Q: The target is the bifunctional adenosylcobinamide kinase/adenosylcobinamide-phosphate guanylyltransferase from Metabacillus fastidiosus: MHFVCGGAFQGKKKWVKSFYKLDDEQCRCFNGYSELVFPDLSSCNGIVIIEGIEMMIQSFGSVNARQEFRSILEQWMDWILSSVQNKLIIIGCEIGMGIVPLEKENRVWRDIVGWCYQDIAARASRVDKVWCGLAERLK

The starting antibody Fv, numbered sequentially along each chain, is: VH: EVQLVQSGAEVKKPGASVKVSCKASGYTLIFYWTHWVRQAPGQGLEWIGGILALVDETVYRRKFQGRVTMTADTSTSTVYMELSSLRSEDTAVYYCARLIRGTGLNVWGQGTLVTVSS VL: DVQVTQSPSSLSASVGDRVTITCRSSQSLLTLYKRNPLSWYLHKPGKAPQLLIYEASNRASGVPDRFSGSGSGTDFTLTISSLQPEDFATYYCMQYYGYPVTFGQGTKVEIK

This is the structural model for those sequences.
């Protein structure tokens, strides 16, 4: 599993596609800004990119959100292990950088996203931070 | 207090356009989908579409594609829905609502009556 | 597109009655994390819709405990255990599993 993080508009997805030398037909992309639910990967083969993971995490509310997300990560890890062809790339926006949410629920969401990013990073084989189109490998 | 406050009632002729505003207060607009739902007289609730300002993403129900445009002004915390080429069947109360993915439409505007008559 | 169909279209009931409204989805709404993105709304003329139930079974804040939701996959139920005078309204289910978001046609609960 490869985790790619950074601020909004830093070119994370473009960097990922360049790093793996992918065209649009060589991977399955799930856009967390337009998808209402977490994707089920069981029908997918090969390279999967999930972007906007912070928006998908918003689905859980505040209670048990981290544990529920861990359950999803375990299912995705099982999918990765089911075939040597399966690769998962998760792209997340660092929402603690810049705009501070006004209401308590959004501040809680920001904190939950931070904890979930720690859980992604702990399970990832590689972690990169992208800034202005440039990647720094962190793991 | 989380609120959505909509613009006032409008009367339009067939073929015209209408632009309804929805001002958000008590929360950060860009982090939430704002959806539009209407109810024509004697009809049920009908979803029109939505906008997420964080990434400038829009989604429209197919029957409105090409006639509806949703925009956001983040400086005024306001979402707009513009419906063009109005017909008499577009007469309805139009609601904006905040979507939360785990909860659905949890905060609603007061509604805007749009009347289309010749 | 996911369609949801309510039954009945209308019903008549008295104060104190137990009322049951069903919503059927054209495809399963059960996510891989065992939640069902289906919500129930109450709508009275001249008022905005009000969220009652989310994720099939969770009461929204401030909703009386006489309202309950149940079901999973394709079949869902809203139950009002003891109907009150303020509960005469039209009720809608809505799926938010995927776009387009869709409402049921509504169930009008009328005084007998």
């Amino acid at each position: 599993m490869h985790f790619v993080c950074g601020g909004a508009f830093q070119g994370k997805k473009k960097w990922v596609k360049s790093f793996y030398k992918l065209d649009d037909e060589q991977c399955r992309c799930f856009n967390g800004y337009s998808e209402l639910v977490f994707p089920d990967l069981s029908s997918c083969n090969g390279i999967v990119i999930i972007e906007g993971i912070e928006m998908m995490i918003q689905s859980f509310g505040s209670v048990n959100a981290r544990q529920e997300f861990r359950s999803i990560l375990e299912q995705w890890m099982d999918w990765i292990l089911s075939s040597v062809q399966n690769k998962l790339i998760i792209i997340g926006c660092e929402i603690g950088m810049g705009i501070v949410p006004l209401e308590k629920e959004n501040r809680v969401w920001r904190d939950i996203v931070g904890w979930c990013y720690q859980d992604i990073a702990a399970r990832a084989s590689r972690v990169d931070k992208v800034w202005c189109g440039l990647a720094e490998r962190l793991k | 207090e989380v609120q959505l406050v909509q613009s006032g009632a409008e009367v339009k002729k067939p073929g015209a356009s209408v632009k309804v505003s929805c001002k958000a207060s008590g929360y950060t607009l860009i982090f939430y989908w704002t959806h539009w739902v209407r109810q024509a007289p004697g009809q049920g609730l009908e979803w029109i579409g939505g906008i997420l300002a964080l990434v400038d993403e829009t989604v429209y129900r197919r029957k409105f594609q090409g006639r509806v445009t949703m925009t956001a002004d983040t400086s005024t915390s306001t979402v707009y829905m513009e419906l063009s080429s109005l017909r008499s069947e577009d007469t309805a109360v139009y609601y904006c609502a905040r979507l939360i993915r785990g909860t659905g439409l949890n905060v609603w505007g007061q509604g805007t009556l749009v009347t289309v008559s010749s | 597109d996911v369609q949801v169909t309510q039954s009945p279209s209308s019903l008549s009931a008295s104060v104190g009655d137990r009322v049951t409204i069903t919503c059927r989805s054209s495809q399963s709404l059960l996510t891989l994390y065992k939640r069902n993105p289906l919500s129930w709304y109450l709508h009275k003329p001249g008022k905005a819709p009000q969220l009652l139930i989310y994720e099939a079974s969770n009461r929204a804040s401030g909703v009386p405990d006489r309202f309950s939701g149940s079901g999973s996959g394709t079949d869902f139920t809203l139950t009002i255990s003891s109907l009150q005078p303020e509960d005469f309204a039209t009720y809608y289910c809505m799926q938010y599993y995927g776009y387009p978001v869709t409402f049921g046609q509504g169930t009008k609960v009328e005084i007998k």

A: All structures and binding outcomes here are computed, and none is measured.

Q: What does light-chain Tyr33Phe do in CDR-L1?

A: It ranks lower than the starting design, which stays in place. The tyrosine rests against target Phe38, Phe60 and Ile72. Phenylalanine would seem to suit that hydrophobic patch, but the variant cannot be placed reliably on the target, so why the hydroxyl matters is unclear.

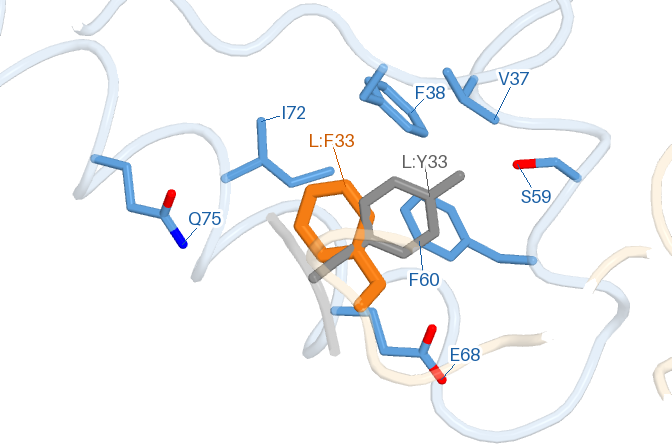
Light-chain Tyr33Phe is shown with the old side chain gray, the new one orange and target residues, including Phe38, Phe60 and Ile72, blue. These views use one predicted model apiece and draw its polar contacts as dashes; the text follows the consensus of the predictions, so the two can differ.

Q: What about heavy-chain Arg101Leu in CDR-H3?

A: The modelled interaction gets weaker, so arginine stays. It hydrogen-bonds to the backbone of target loop residues Gly32, Tyr33 and Glu35 and lies against target Met55 and Ser59. The variant's binding geometry is uncertain, but a leucine side chain cannot make those bonds, which probably explains the drop.

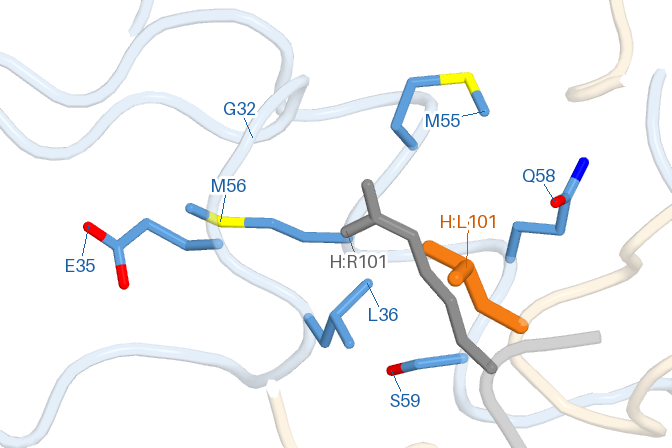
Heavy-chain Arg101Leu is shown with target Gly32, Glu35, Met55 and Ser59.

Q: How does heavy-chain Tyr27Ile fare in CDR-H1?

A: It ranks lower and is dropped. The tyrosine lies against target Glu103, which a shorter, branched side chain may fail to reach. With no dependable model of this complex, that remains a guess.

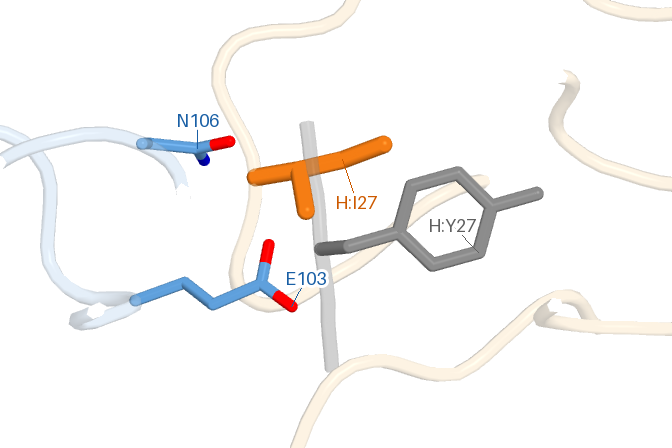
Heavy-chain Tyr27Ile appears with target Glu103 and Asn106.

Q: And light-chain Val101Leu in CDR-L3?

A: The modelled interaction gets stronger, making this the best design so far. Both valine and leucine only graze target Leu36, so the local contacts do not explain the gain. Elsewhere, light-chain Leu32 now meets target Gln75, perhaps reflecting a small shift in how the antibody sits.

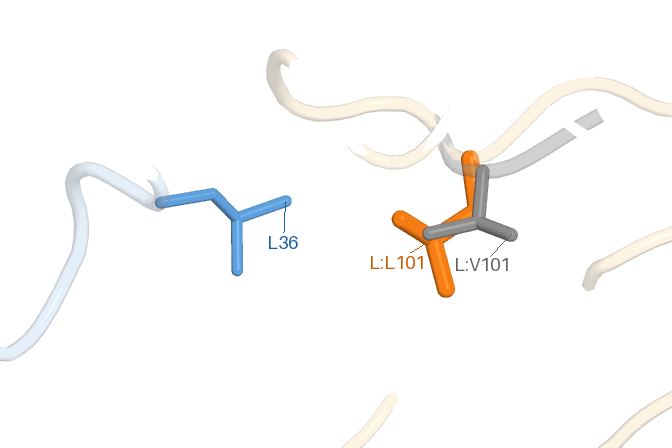
Light-chain Val101Leu is drawn beside target Leu36.

Q: With that leucine carried forward, what does heavy-chain Thr28Ile do in CDR-H1?

A: It ranks about the same and is not kept. Threonine hydrogen-bonds to target Glu103 through both backbone and side chain, whereas isoleucine leans on target Pro101. Contacts form elsewhere with target Phe9, Ile95 and Glu103, while others with target Gln75 and Asn106 disappear. The gains and losses plausibly cancel.

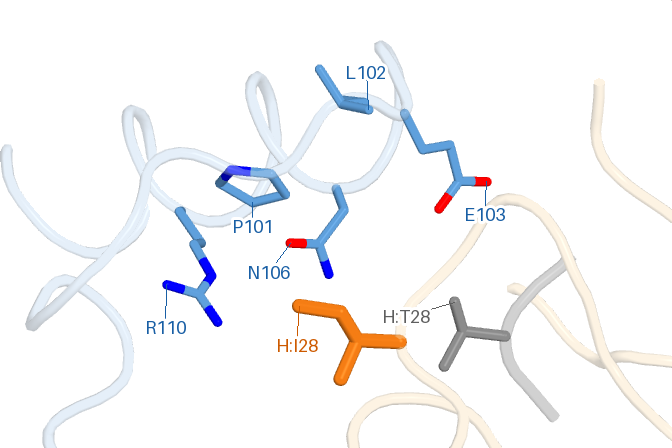
Heavy-chain Thr28Ile is shown with target Pro101, Glu103 and Asn106.

Q: What happens with light-chain Arg35Lys in CDR-L1?

A: The modelled interaction is essentially unchanged, and arginine stays. Either residue forms a salt bridge with Glu68 on a target helix, suggesting that both kinds of positive side chain serve here.

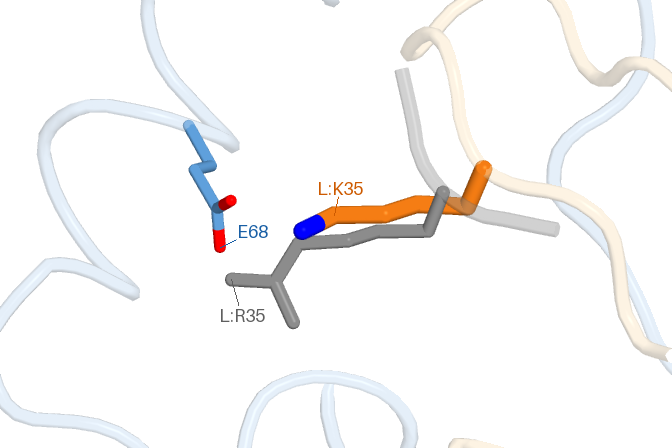
Light-chain Arg35Lys appears beside target Glu68.

Q: How about heavy-chain Ile100His in CDR-H3?

A: It ranks higher and becomes the best design so far. Isoleucine has no consistent contact with the target, while histidine brushes target Gln58 and Glu105. Nearby, heavy-chain Arg98 gains a salt bridge to target Glu105, heavy-chain Tyr32 meets target Gln58, and heavy-chain Leu99 meets target Leu36. The benefit may be largely indirect, with a more polar residue helping the loop settle against a polar surface.

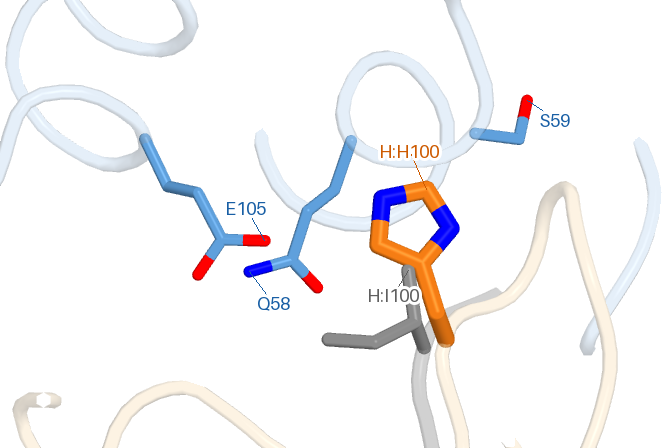
Heavy-chain Ile100His is drawn with target Gln58, Ser59 and Glu105.

Q: On that background, what does light-chain Arg35Tyr do?

A: The modelled interaction gets much weaker, and the mutation is discarded. In the best design so far, arginine makes its salt bridge to target Glu68 and hydrogen-bonds to the backbone of target Ser59. Tyrosine touches and hydrogen-bonds to that glutamate but carries no charge, and heavy-chain Leu99 loses target Leu36. Since lysine is tolerated, positive charge seems to be what counts.

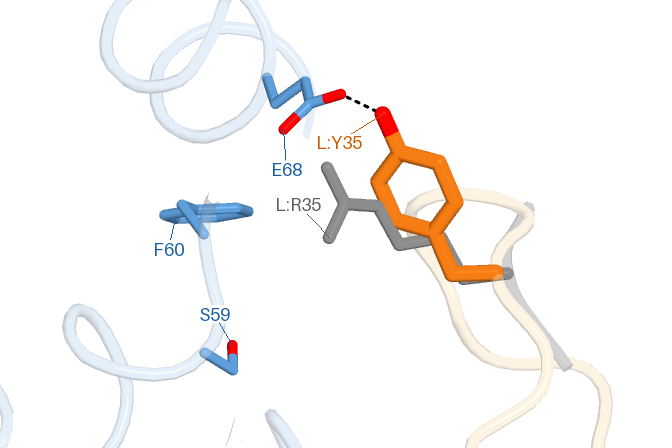
Light-chain Arg35Tyr is shown with target Ser59, Phe60 and Glu68.

Q: What comes of heavy-chain Arg101Glu?

A: It ranks far lower, so arginine remains. By now the arginine bonds to the backbone of target Met55 as well as Gly32, Tyr33 and Glu35. No trustworthy arrangement emerges for the variant, but glutamate, like leucine, cannot donate side-chain hydrogen bonds, and its charge would probably repel backbone carbonyl oxygens.

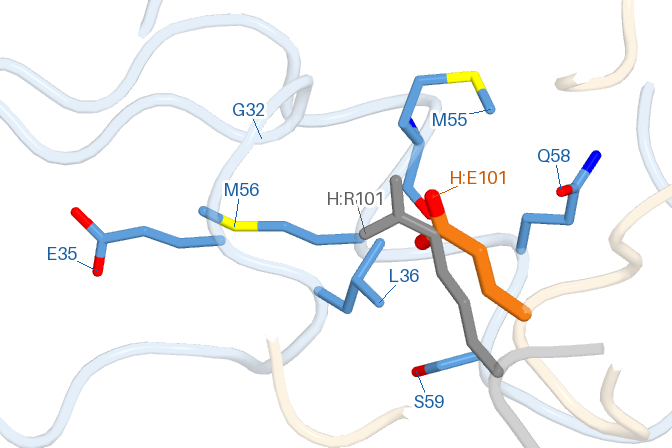
Heavy-chain Arg101Glu appears with target Gly32, Glu35, Leu36 and Met55.

Q: And heavy-chain Gly102Asn in CDR-H3?

A: This weakens the modelled interaction, and glycine stays. Glycine only skims target Ser59, whereas asparagine bonds to that residue's backbone and rests on target Phe60. However, heavy-chain Arg101 loses its bond to target Tyr33, though it gains contact with target Gln58, and heavy-chain Leu99 leaves target Leu36. The added side chain may disturb a loop shape that its neighbors need.

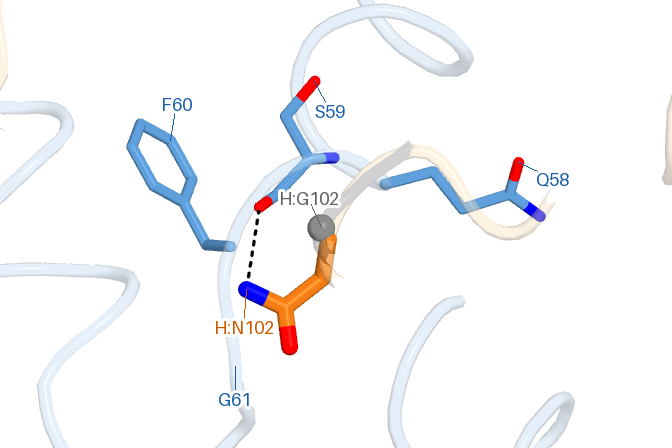
Heavy-chain Gly102Asn is drawn with target Gln58, Ser59 and Phe60.

Q: How does heavy-chain Arg98Lys, in the same loop, compare?

A: It comes out about level with the best design so far and is not adopted. Lysine preserves the salt bridge to Glu105 on a target helix, so either positive residue appears adequate.

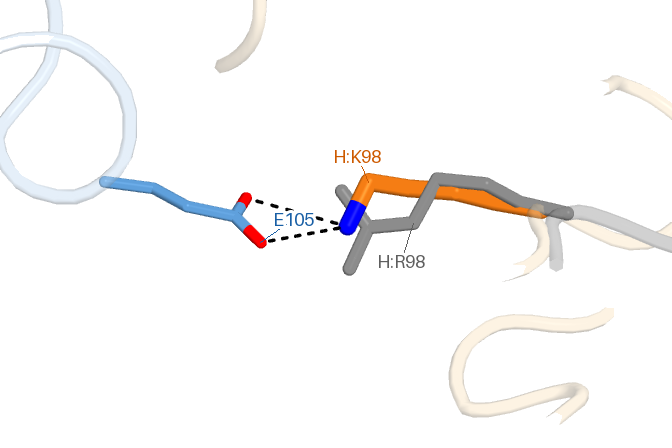
Heavy-chain Arg98Lys is shown beside target Glu105.

Q: What does the trial of heavy-chain Tyr32Asp in CDR-H1 show?

A: The variant ranks far lower and is set aside. Tyrosine lies against target Gln58. Aspartate gives that up and, although it hydrogen-bonds to target Asn106, puts a negative charge near target Glu103. Among other shifts, heavy-chain Thr28 loses a hydrogen bond to target Glu103, and heavy-chain Phe31 loses one to target Gln58. Repulsion and the missing ring probably both contribute.

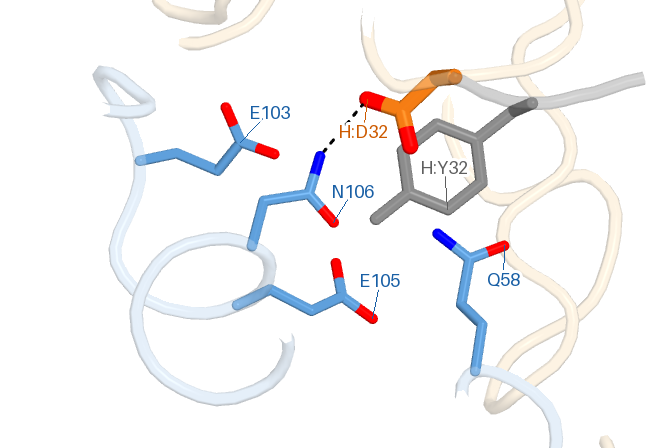
Heavy-chain Tyr32Asp appears with target Gln58, Glu103, Glu105 and Asn106.

Q: What about light-chain Tyr99Thr in CDR-L3?

A: The modelled interaction becomes much weaker, so threonine is not kept. Tyrosine covers target Ser34 and Leu36. Threonine adds hydrogen bonds to the serine's backbone but no longer reaches the leucine. The salt bridge from heavy-chain Arg98 to target Glu105 also goes, as does the bond from heavy-chain Arg101 to target Tyr33. The new contacts apparently cannot repay such losses.

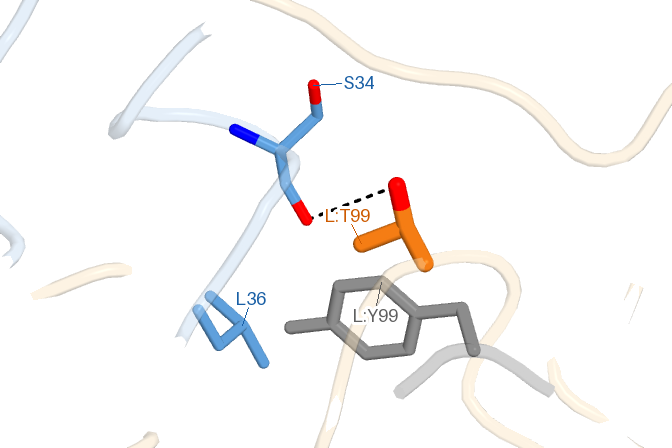
Light-chain Tyr99Thr is drawn with target Ser34 and Leu36.

Q: And light-chain Tyr99His?

A: It ranks higher and is carried forward as the best design so far. Histidine hydrogen-bonds to the backbone of target Ser34 while staying against target Leu36, and heavy-chain Leu54 gains contact with target Tyr33. A compact polar ring seems to combine tyrosine's reach with threonine's hydrogen bonding.

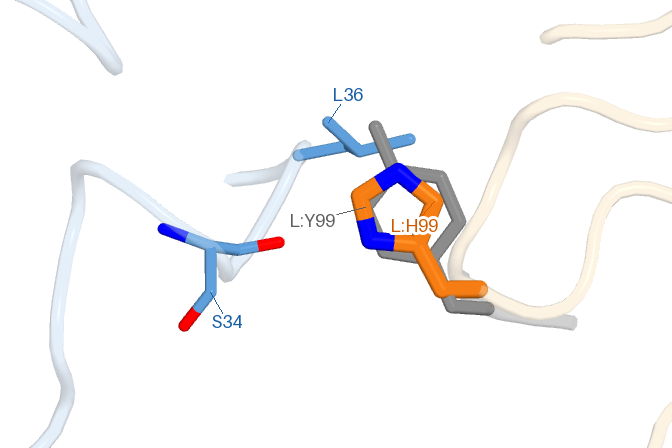
Light-chain Tyr99His is shown with target Ser34 and Leu36.

Q: How does heavy-chain Arg101Trp fare?

A: It ranks far lower, leaving arginine in place. Tryptophan spreads across target Ser34, Glu35, Leu36, Met55, Gln58 and Ser59 but makes none of arginine's bonds to the target backbone. Nearby contacts rearrange too, with heavy-chain Trp33 and Glu57 both losing target Ser34. Taken with leucine and glutamate, this suggests that the site needs arginine's array of hydrogen-bond donors, which bulk cannot replace.

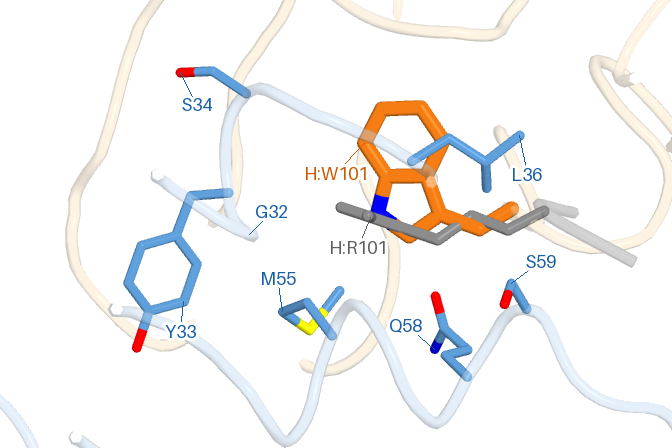
Heavy-chain Arg101Trp appears with target Gly32, Tyr33, Ser34, Leu36 and Met55.

Q: What happens with light-chain Leu101Trp?

A: The modelled interaction gets much weaker, so leucine is retained. Leucine makes only glancing contact with target Leu36, and the tryptophan variant yields no reliable binding geometry. The position may have room for a little more than valine but not for a large double ring.

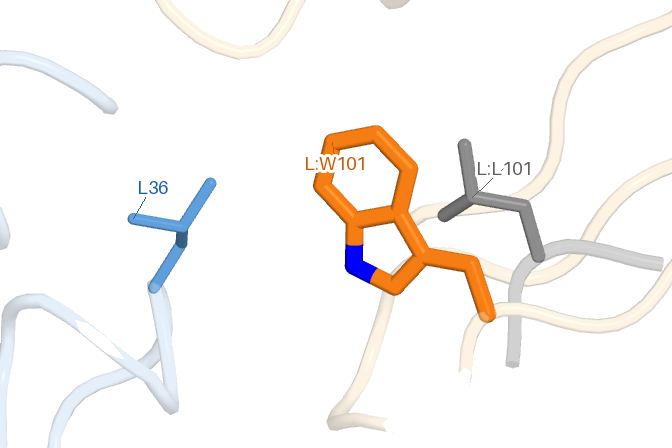
Light-chain Leu101Trp is drawn beside target Leu36.

Q: What does heavy-chain Phe31Tyr do in CDR-H1?

A: The ranking hardly moves, and phenylalanine stays. Both residues rest on target Trp109 and hydrogen-bond through their backbone to target Gln58. Light-chain Leu32 picks up target Trp76, but neither that contact nor the added hydroxyl brings an evident benefit.

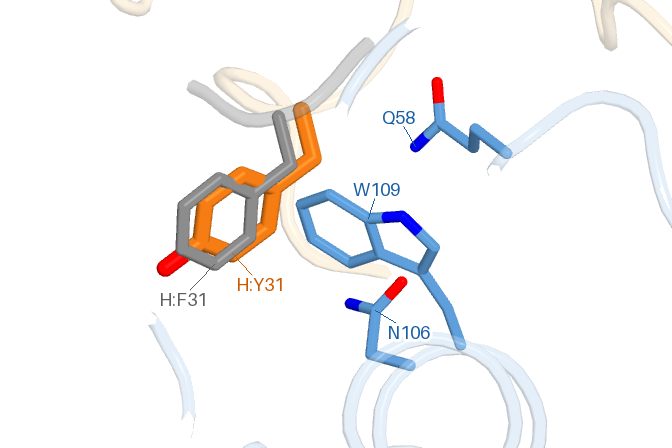
Heavy-chain Phe31Tyr is shown with target Gln58, Asn106 and Trp109.

Q: Which design is best overall?

A: It combines heavy-chain Ile100His with light-chain Tyr99His/Val101Leu. It ranks far higher than the start, and its interface is predicted with confidence. Its sequence is: VH: EVQLVQSGAEVKKPGASVKVSCKASGYTLIFYWTHWVRQAPGQGLEWIGGILALVDETVYRRKFQGRVTMTADTSTSTVYMELSSLRSEDTAVYYCARLHRGTGLNVWGQGTLVTVSS VL: DVQVTQSPSSLSASVGDRVTITCRSSQSLLTLYKRNPLSWYLHKPGKAPQLLIYEASNRASGVPDRFSGSGSGTDFTLTISSLQPEDFATYYCMQYYGHPLTFGQGTKVEIK

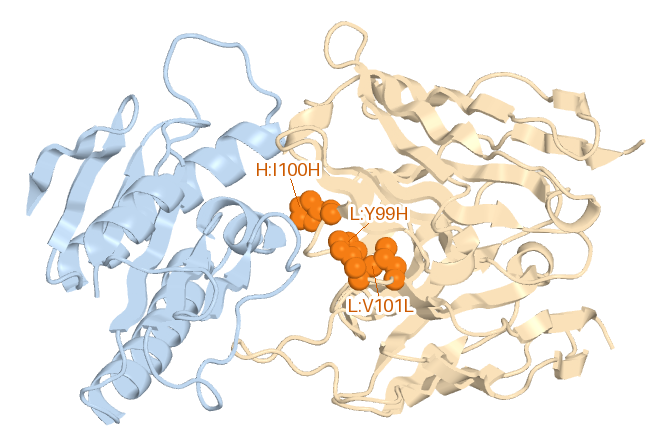
The whole final complex has the target in pale blue, the binder in pale orange and the side chains that differ from the start as orange spheres.

Q: What does this target want from a binder?

A: The predictions favor hydrogen bonds to the backbone of the target loop from Gly32 to Glu35, supplied by heavy-chain Arg101 and by light-chain His99, whose ring also meets target Leu36. They favor positive residues, either arginine or lysine, at light-chain 35 and heavy-chain 98, facing target Glu68 and Glu105 respectively.

Tyrosine is preferred over the replacements tried at light-chain 33, on the target's hydrophobic patch, and at heavy-chain 27 and 32. Either phenylalanine or tyrosine suits heavy-chain 31, against target Trp109. In supporting positions with little direct contact, the predictions favor histidine at heavy-chain 100, glycine at heavy-chain 102 and leucine at light-chain 101.

They disfavor negative charge near target Glu103, losing the positive charge opposite target Glu68, a very bulky residue at light-chain 101, and new contacts that come at the expense of the hydrogen bonds made by heavy-chain Arg101.